Side-chain changes in a nanobody designed against CutA

The target is the divalent-cation tolerance protein CutA: MPALIVFCTAASPEEARTLTEALVGEKLAACVSVVSQVHSTYWWRGRMERANESLLIIKTQSGKFTALARRIKELHAYSVPEILAVPVVKGNPDYLKWLKESLLPSPPRKRGSRGVAGTGFPPSRE

The starting binder is a 114-residue nanobody: DVQLQESGGGLVQAGGSLRLSCAASGSITDGMKFGWWRQAPGKEREFVARIYNGDDILLADSVKGRFTISIDSAENTLALQMNRLKPEDTAVYYCFAGERVIYWGQGTQVTVSS

This is the structural model for those sequences.
Amino acid sequence: MPALIVFCTAASPEEARTLTEALVGEKLAACVSVVSQVHSTYWWRGRMERANESLLIIKTQSGKFTALARRIKELHAYSVPEILAVPVVKGNPDYLKWLKESLLPSPPRKRGSRGVAGTGFPPSRE
Amino acid sequence: DVQLQESGGGLVQAGGSLRLSCAASGSITDGMKFGWWRQAPGKEREFVARIYNGDDILLADSVKGRFTISIDSAENTLALQMNRLKPEDTAVYYCFAGERVIYWGQGTQVTVSS
């Protein structure tokens, strides 16, 4: 699966945090980086609009895009949010491996204990 | 060109209720989401509730079962019914309307005393 960088703007840093926690926690993104202040200028319904927004730089895979976009649309204060994907054409192989593995489903729940120590993510979020 | 004005805030004892209203005017469309965020003293703003298309409702976990969001079409207002209030609900409550442009109200203070 090709990796994607998905750009999304949020109305505020607090919204960017809410989106980030949902997308990473639900394994729709391996990582979200946030630029807390960007200045957006655009035409909307015949008016030139200016807004201070937060930019989410979302690292995921193409197979996750539909679910990721749907989840952003659910959570976002905008009903018409910016969600734009570009393909990763090259990258550090170790990072790309970590990205792919971070998005794999957890193993099915087993009978008995879930007290599996050290079940966590890779040693880093490279 | 959307104007939002909140009302209904105030002081209430824990366990009590308040109803917030947000009057909307200007270029309101059916494509907008309407909702509430709040900010407690010294804390970041946090999501409370939003309604989209009249029946697509999302509530923050901290308010589920206690708060209800609705649109009062007779008064063209967004409402937040807040029941079983707790001191941690103390905040300035801001209404919003959002499509691609987001509009905010000025905020209304809710204070819940123990």
């Amino acid at each position: 699966m090709p990796a994607l960088i998905v750009f999304c703007t949020a109305a505020s840093p607090e919204e960017a945090r809410t989106l980030t926690e949902a997308l990473v926690g639900e394994k729709l993104a391996a990582c979200v980086s946030v630029v807390s202040q960007v200045h957006s200028t655009y035409w909307w319904r015949g008016r030139m609009e200016r807004a201070n927004e937060s930019l989410l730089i979302i690292k995921t895979q193409s197979g996750k895009f539909t679910a990721l976009a749907r989840r952003i649309k659910e959570l976002h204060a905008y009903s018409v949010p910016e969600i734009l994907a570009v393909p990763v054409v090259k990258g550090n192989p170790d990072y790309l491996k970590w990205l792919k593995e971070s998005l794999l489903p957890s193993p099915p729940r087993k009978r008995g204990s879930r007290g599996v120590a050290g079940t966590g993510f890779p040693p880093s979020r490279e | 060109d959307v104007q939002l004005q909140e009302s209904g805030g105030g002081l209430v004892q824990a366990g009590g209720s308040l109803r917030l209203s947000c009057a909307a005017s200007g270029s309101i469309t059916d494509g907008m989401k309407f909702g509430w965020w709040r900010q407690a003293p010294g804390k970041e703003r946090e999501f409370v509730a939003r309604i989209y298309n009249g029946d697509d409702i999302l509530l923050a976990d901290s308010v589920k079962g206690r708060f209800t969001i609705s649109i009062d079409s007779a008064e063209n207002t967004l409402a937040l019914q807040m029941n079983r209030l707790k001191p941690e609900d103390t905040a300035v409550y801001y209404c919003f309307a959002g499509e691609r442009v987001i509009y905010w109200g000025q905020g209304t203070q809710v204070t819940v005393s123990s």

The site on CutA combines a helical patch around Glu14 and Glu74, a loop from His76 to Val80, and a strand region where aromatic Tyr42 and Trp44 lie near charged Arg45, Arg47 and Glu49. Numbering is sequential along each chain, not by an antibody scheme. All structures and shifts in binding described here are computed rather than measured. Each variant is made from the working design, the best so far, and compared with it.

The first variant puts methionine in place of Val101, a residue in the binder's CDR3 loop that rests against target Tyr42, Trp44 and Glu49. Predicted binding is on par with that of the starting design, which is retained. Methionine keeps only the Glu49 contact, suggesting that this position need not touch the aromatic pair.

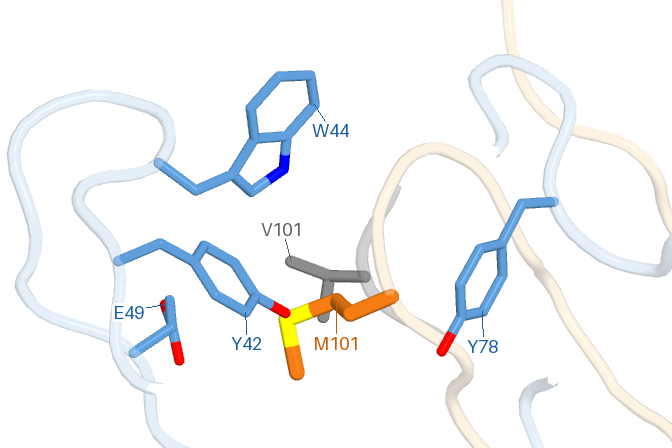
Methionine replaces Val101 near target Tyr42, Trp44 and Glu49, with the old side chain gray, the new orange and target residues blue. Throughout, dashed lines are the polar contacts of just the one model drawn; the text counts only contacts that most of the models share.

Next come leucine in place of Arg100, alanine in place of Val101 and methionine in place of Ile102. The arginine lies against CutA's aromatics and forms a salt bridge with its Glu53, while the isoleucine touches its Ala11 and Tyr78. Modelled binding strength seems far lower. Leucine loses the bridge and a backbone hydrogen bond to target Tyr42, plausible costs, though no change is tested alone.

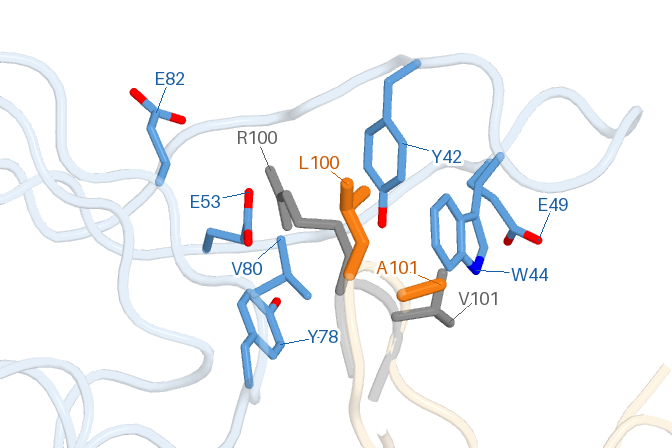
Leucine and alanine replace Arg100 and Val101 near target Tyr42, Trp44 and Glu53.

In CDR1, valine goes in place of Gly31, whose backbone hydrogen-bonds to target Ser79. Affinity is predicted to decrease sharply. No reliable bound arrangement emerges, so contacts cannot explain the loss; a branched, nonpolar side chain may fit poorly beside target Arg45.

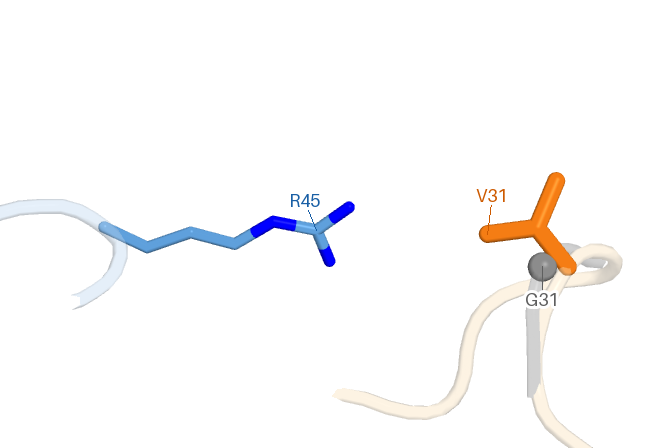
Valine replaces Gly31 near target Arg45, with the variant laid onto the earlier design's pose.

Another CDR3 variant has isoleucine in place of Phe96, threonine in place of Arg100 and lysine in place of Val101. The phenylalanine touches target Ala77, and the other two cover target Tyr42 and Trp44. These changes make a better predicted binder, and all three enter the working design. Threonine keeps the backbone hydrogen bond to CutA's Tyr42 and adds one through its hydroxyl. Lysine pairs with CutA's Glu49 and bonds to the backbone of its Arg50, while isoleucine only grazes its Ala77. The new polar contacts probably help, but the credit belongs to the set.

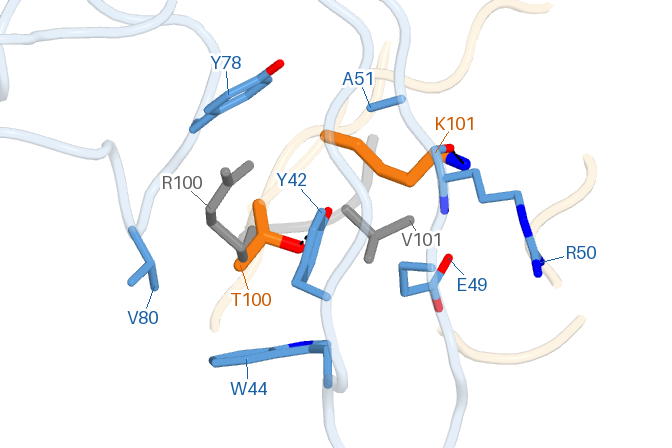
Threonine and lysine replace Arg100 and Val101 near target Tyr42, Glu49 and Arg50.

Glutamine in place of Ser27 comes with histidine in place of Leu59 and glutamate in place of Lys101. The serine hydrogen-bonds to target Arg47, the CDR2 leucine has no steady partner, and the lysine pairs with target Glu49. The changes are expected to leave the nanobody binding far less tightly. Glutamate now faces a like charge at Glu49, the likeliest cause, though the bond to Arg47 also disappears.

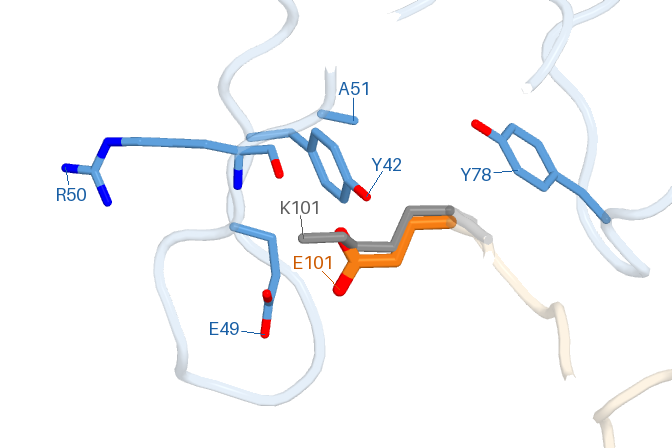
Glutamate replaces Lys101 near target Glu49 and Arg50.

The next variant has arginine in place of Gly31, valine in place of Ile57 and arginine in place of Tyr103. The glycine bonds to target Ser79, the CDR2 isoleucine makes no lasting contact, and the CDR3 tyrosine brushes target Glu49. With these in place, computed binding is much weaker. Binder Arg31 keeps the backbone bond but sits near target Arg45, so repulsion may contribute.

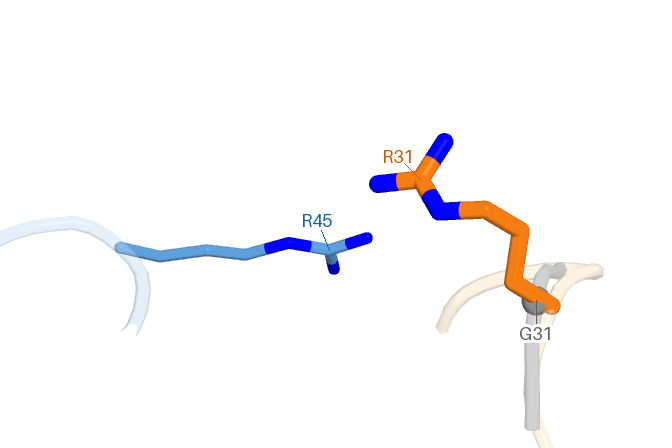
Arginine replaces Gly31 beside target Arg45.

Alanine goes in place of Ile102, which leans on target Ala11. Predicted binding after this change is better, and the alanine is carried forward. It only skims target Ala11 and Tyr78, but binder Lys33 now settles against target Ala77, and binder Lys101 against target Glu49. A smaller side chain may let the surrounding interface seat more closely.

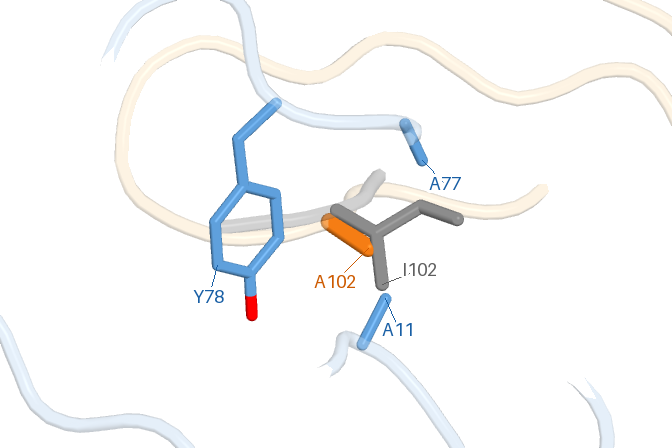
Alanine replaces Ile102 near target Ala11, Ala77 and Tyr78.

Valine is then tried in place of that lightly touching Ala102. Modelled binding strength seems lower, so alanine stays. Valine presses on target Ala11 and Tyr78, but both lysines lose the contacts they just gained. More contact at one position apparently costs a better fit elsewhere.

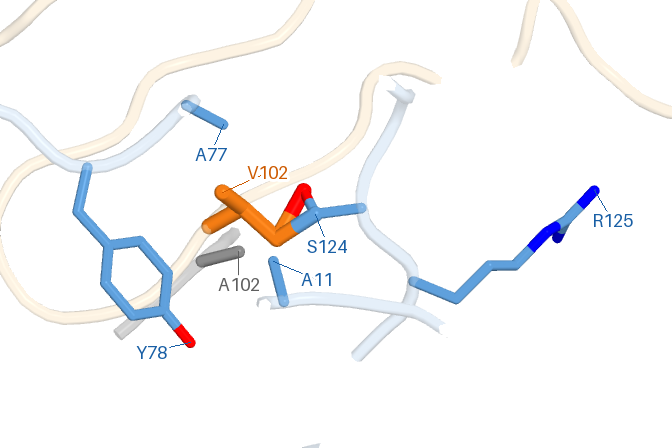
Valine replaces Ala102 near target Ala11, Ala77 and Tyr78.

Leucines in place of Met32 and Glu99 accompany valine in place of Thr100. The CDR1 methionine grazes target Ser79, the glutamate bonds to target Trp44 and Arg45, and the threonine bonds to target Tyr42. Affinity is expected to fall steeply. Binder Leu99 retains backbone pairing with target Ser79 and Val80, but the polar links to Tyr42, Trp44 and Arg45 vanish. Nonpolar packing alone seems insufficient here.

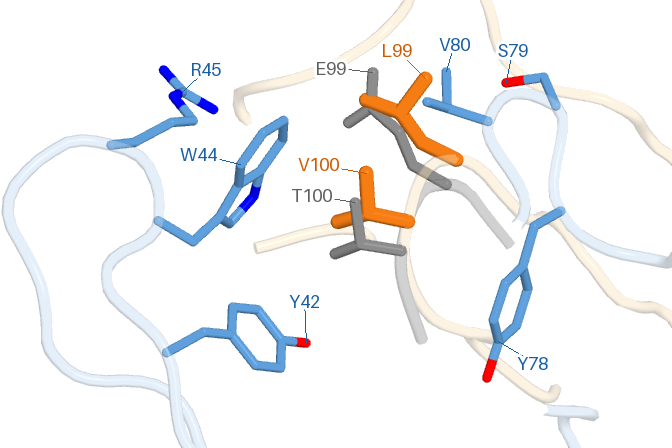
Leucine and valine replace Glu99 and Thr100 near target Tyr42, Trp44 and Arg45.

Next are valine in place of CDR1's Thr29, which hydrogen-bonds to target Arg45, and lysines in place of Leu59 and Ala102, which brush target Pro122 and Ala11 respectively. The changes make a far poorer predicted binder, with no dependable placement on CutA. Crowding by lysine at binder position 102 would fit the earlier results, but remains a guess.

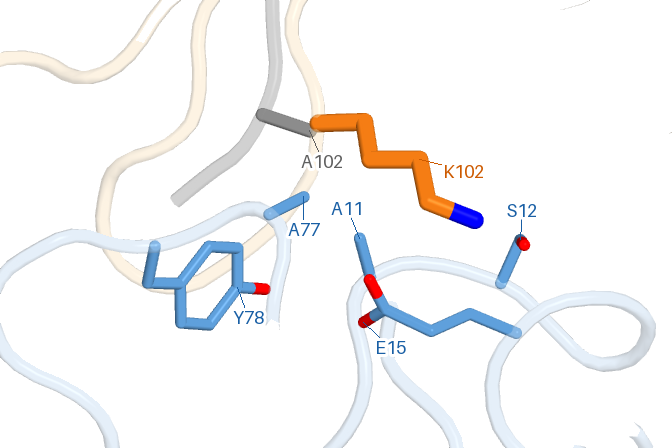
Lysine replaces Ala102 near target Ala11, Glu15 and Tyr78, overlaid on the earlier design's pose.

Aspartate goes in place of Gly31, the backbone partner of target Ser79. This is predicted to leave the nanobody binding about as tightly, and glycine is retained. Aspartate keeps the backbone bond and adds a salt bridge to target Arg45. The cost of shedding water, or lost contacts with target Phe121 and Pro122, may offset that gain.

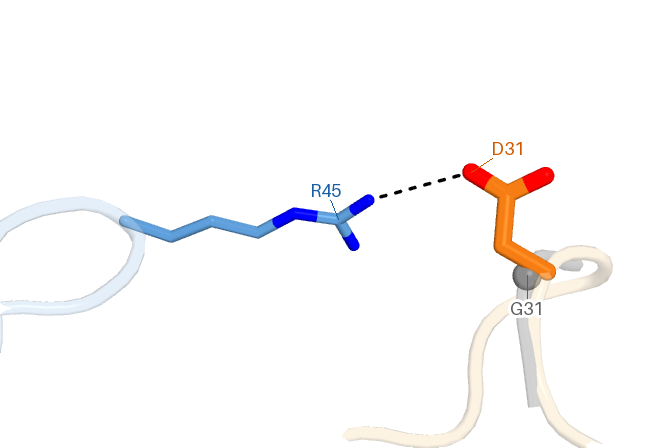
Aspartate replaces Gly31 beside target Arg45.

Alanine is tried in place of Ser27, the CDR1 residue that hydrogen-bonds to target Arg47. With it in place, computed binding is about the same, and the working design is unchanged. Alanine makes no steady contact, so that bond probably contributes little.

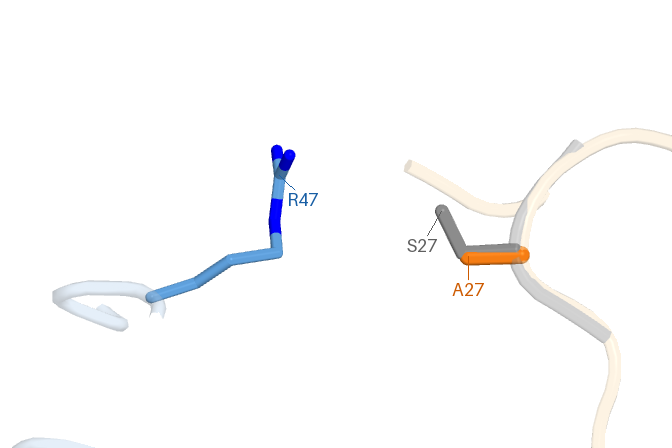
Alanine replaces Ser27 beside target Arg47.

Histidine in place of Gly31 joins tyrosine in place of Lys33 and tryptophan in place of the binder's Arg50, in CDR2. The lysine bonds to the backbone of target Lys73 and His76, and the arginine to that of target Glu74. Predicted binding is far worse, and the complex is too uncertain to interpret. Backbone carbonyls at a helix end generally suit positive hydrogen-bond donors, which aromatic rings may replace poorly.

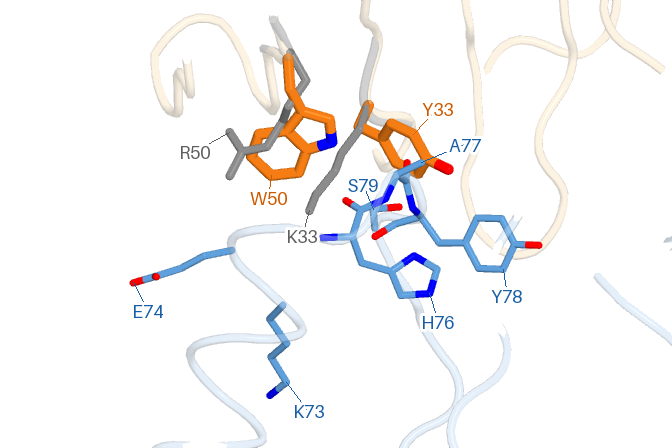
Tyrosine and tryptophan replace binder Lys33 and Arg50 near target Lys73, Glu74 and His76, overlaid on the earlier design's pose.

Another variant has valines in place of Lys33 and Glu99, and methionine in place of Ala102. The old residues respectively bond to CutA's helix end, bridge to its Arg45 and skim its Ala11. Modelled binding strength seems far lower. No trustworthy arrangement is found, perhaps because two polar anchors go while a tight spot gains bulk.

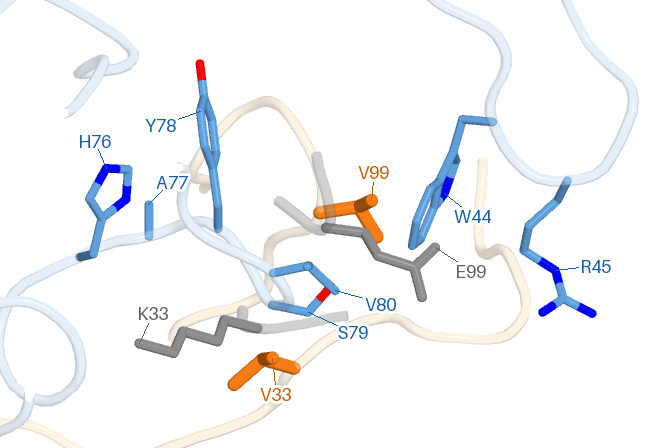
Valines replace Glu99 and Lys33 near target Trp44, Arg45 and His76.

Methionine in place of Leu59 comes with phenylalanine in place of Ile96 and glycine in place of Ala102. The old residues lightly touch target Pro122, Ala77 and Ala11 respectively. Affinity is predicted to decrease greatly. Phenylalanine lies against target Ala11, Ala77 and Tyr78, while binder Glu99 loses its hydrogen bond to target Trp44. The ring may displace CDR3, or glycine may loosen it.

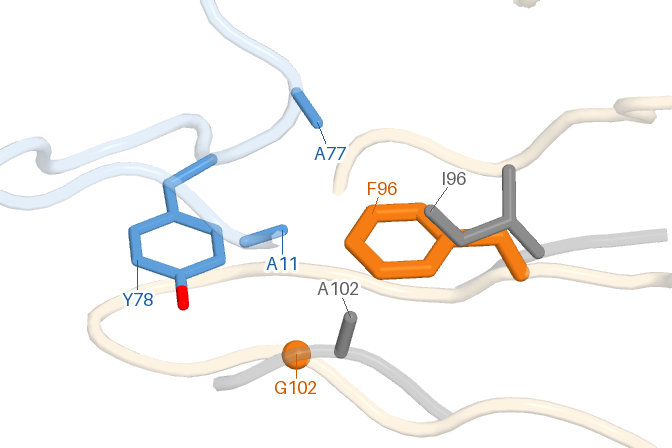
Phenylalanine and glycine replace Ile96 and Ala102 near target Ala11, Ala77 and Tyr78.

Next come arginine in place of Lys33, phenylalanine in place of CDR2's Tyr52 and serine in place of Thr100. The first two rest on the target loop around Ser79, and the threonine on target Tyr42, Trp44 and Val80. Together these make a much poorer predicted binder. Arginine gains a bond to CutA's Tyr78 backbone but leaves its Ala77, serine no longer reaches its Val80, and phenylalanine still meets its Ser79. Exact shape may matter even when chemistry is conserved.

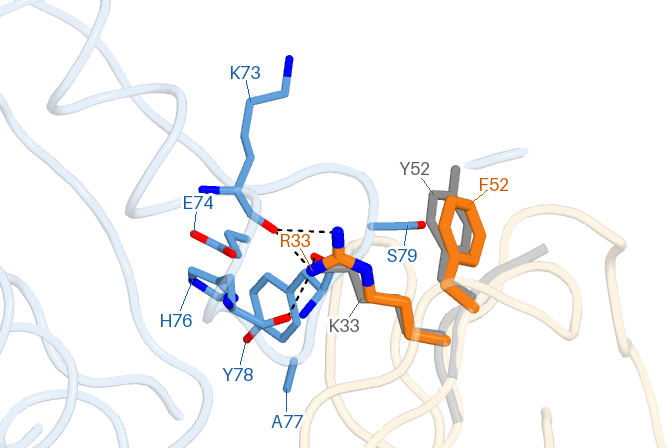
Arginine and phenylalanine replace Lys33 and Tyr52 near target Ala77, Tyr78 and Ser79.

In CDR1, aspartate in place of Gly31 is combined with tyrosines in place of Met32 and Phe34. The glycine bonds to target Ser79, the methionine grazes it, and the phenylalanine has no steady target contact. The nanobody is expected to bind more tightly, and all three changes join the working design. Aspartate again bridges to target Arg45, while the tyrosines add no contacts. Since aspartate alone is neutral, one or both tyrosines probably matter, perhaps by shaping the loop, but the contacts do not show how.

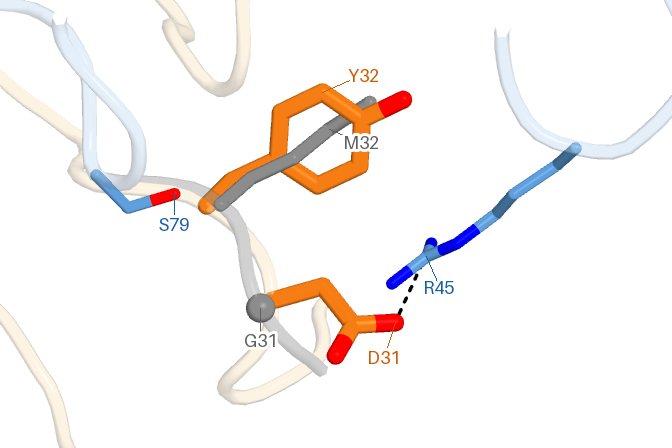
Aspartate and tyrosine replace Gly31 and Met32 near target Arg45 and Ser79.

Lysine in place of binder Arg50 accompanies glutamine in place of Glu99 and isoleucine in place of Ala102. The old residues meet CutA's Glu74 backbone, Arg45 and Ala11 respectively. With these in place, computed binding is far weaker, and no reliable complex emerges. Lost charge at position 99 and restored bulk at 102 are plausible causes.

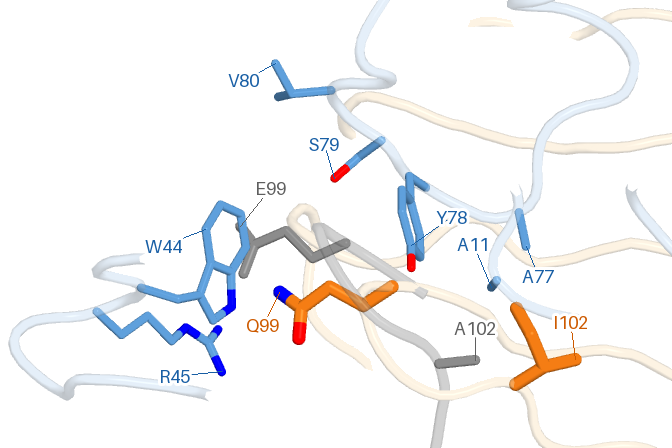
Glutamine and isoleucine replace Glu99 and Ala102 near target Ala11, Trp44 and Arg45.

The best design overall carries Asp31, Tyr32, Tyr34, Ile96, Thr100, Lys101 and Ala102. It is predicted to bind far better than the start, with a confidently modelled interface.

Its sequence is: DVQLQESGGGLVQAGGSLRLSCAASGSITDDYKYGWWRQAPGKEREFVARIYNGDDILLADSVKGRFTISIDSAENTLALQMNRLKPEDTAVYYCIAGETKAYWGQGTQVTVSS

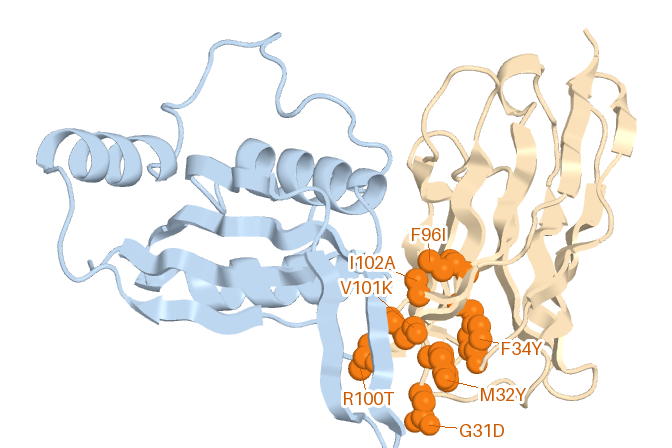
The final complex shows CutA in pale blue, the binder in pale orange and side chains that differ from the start as orange spheres.

The predictions favor a CDR3 that pairs its backbone with CutA's Ser79 and Val80 and combines packing with polar bonds. Binder Glu99 serves target Trp44 and Arg45, Thr100 offers a hydroxyl to target Tyr42, and Lys101 complements target Glu49. At binder position 102, single changes show that alanine is preferred to valine or isoleucine.

They also favor keeping binder Lys33 and Arg50 as positive donors to the target backbone from Lys73 to His76, although these are changed only in combinations. Binder Asp31, facing target Arg45, is favored together with Tyr32 and Tyr34. Framework Trp37, Glu44 and Arg45 meet the target helix around Glu14, but their importance is untested.

The things to avoid are like charges opposite CutA's Arg45 and Glu49, valine at binder position 31, bulk at 102, and nonpolar replacements for the polar anchors. An added contact does not by itself improve predicted binding, so each change is best judged by what happens across the whole interface.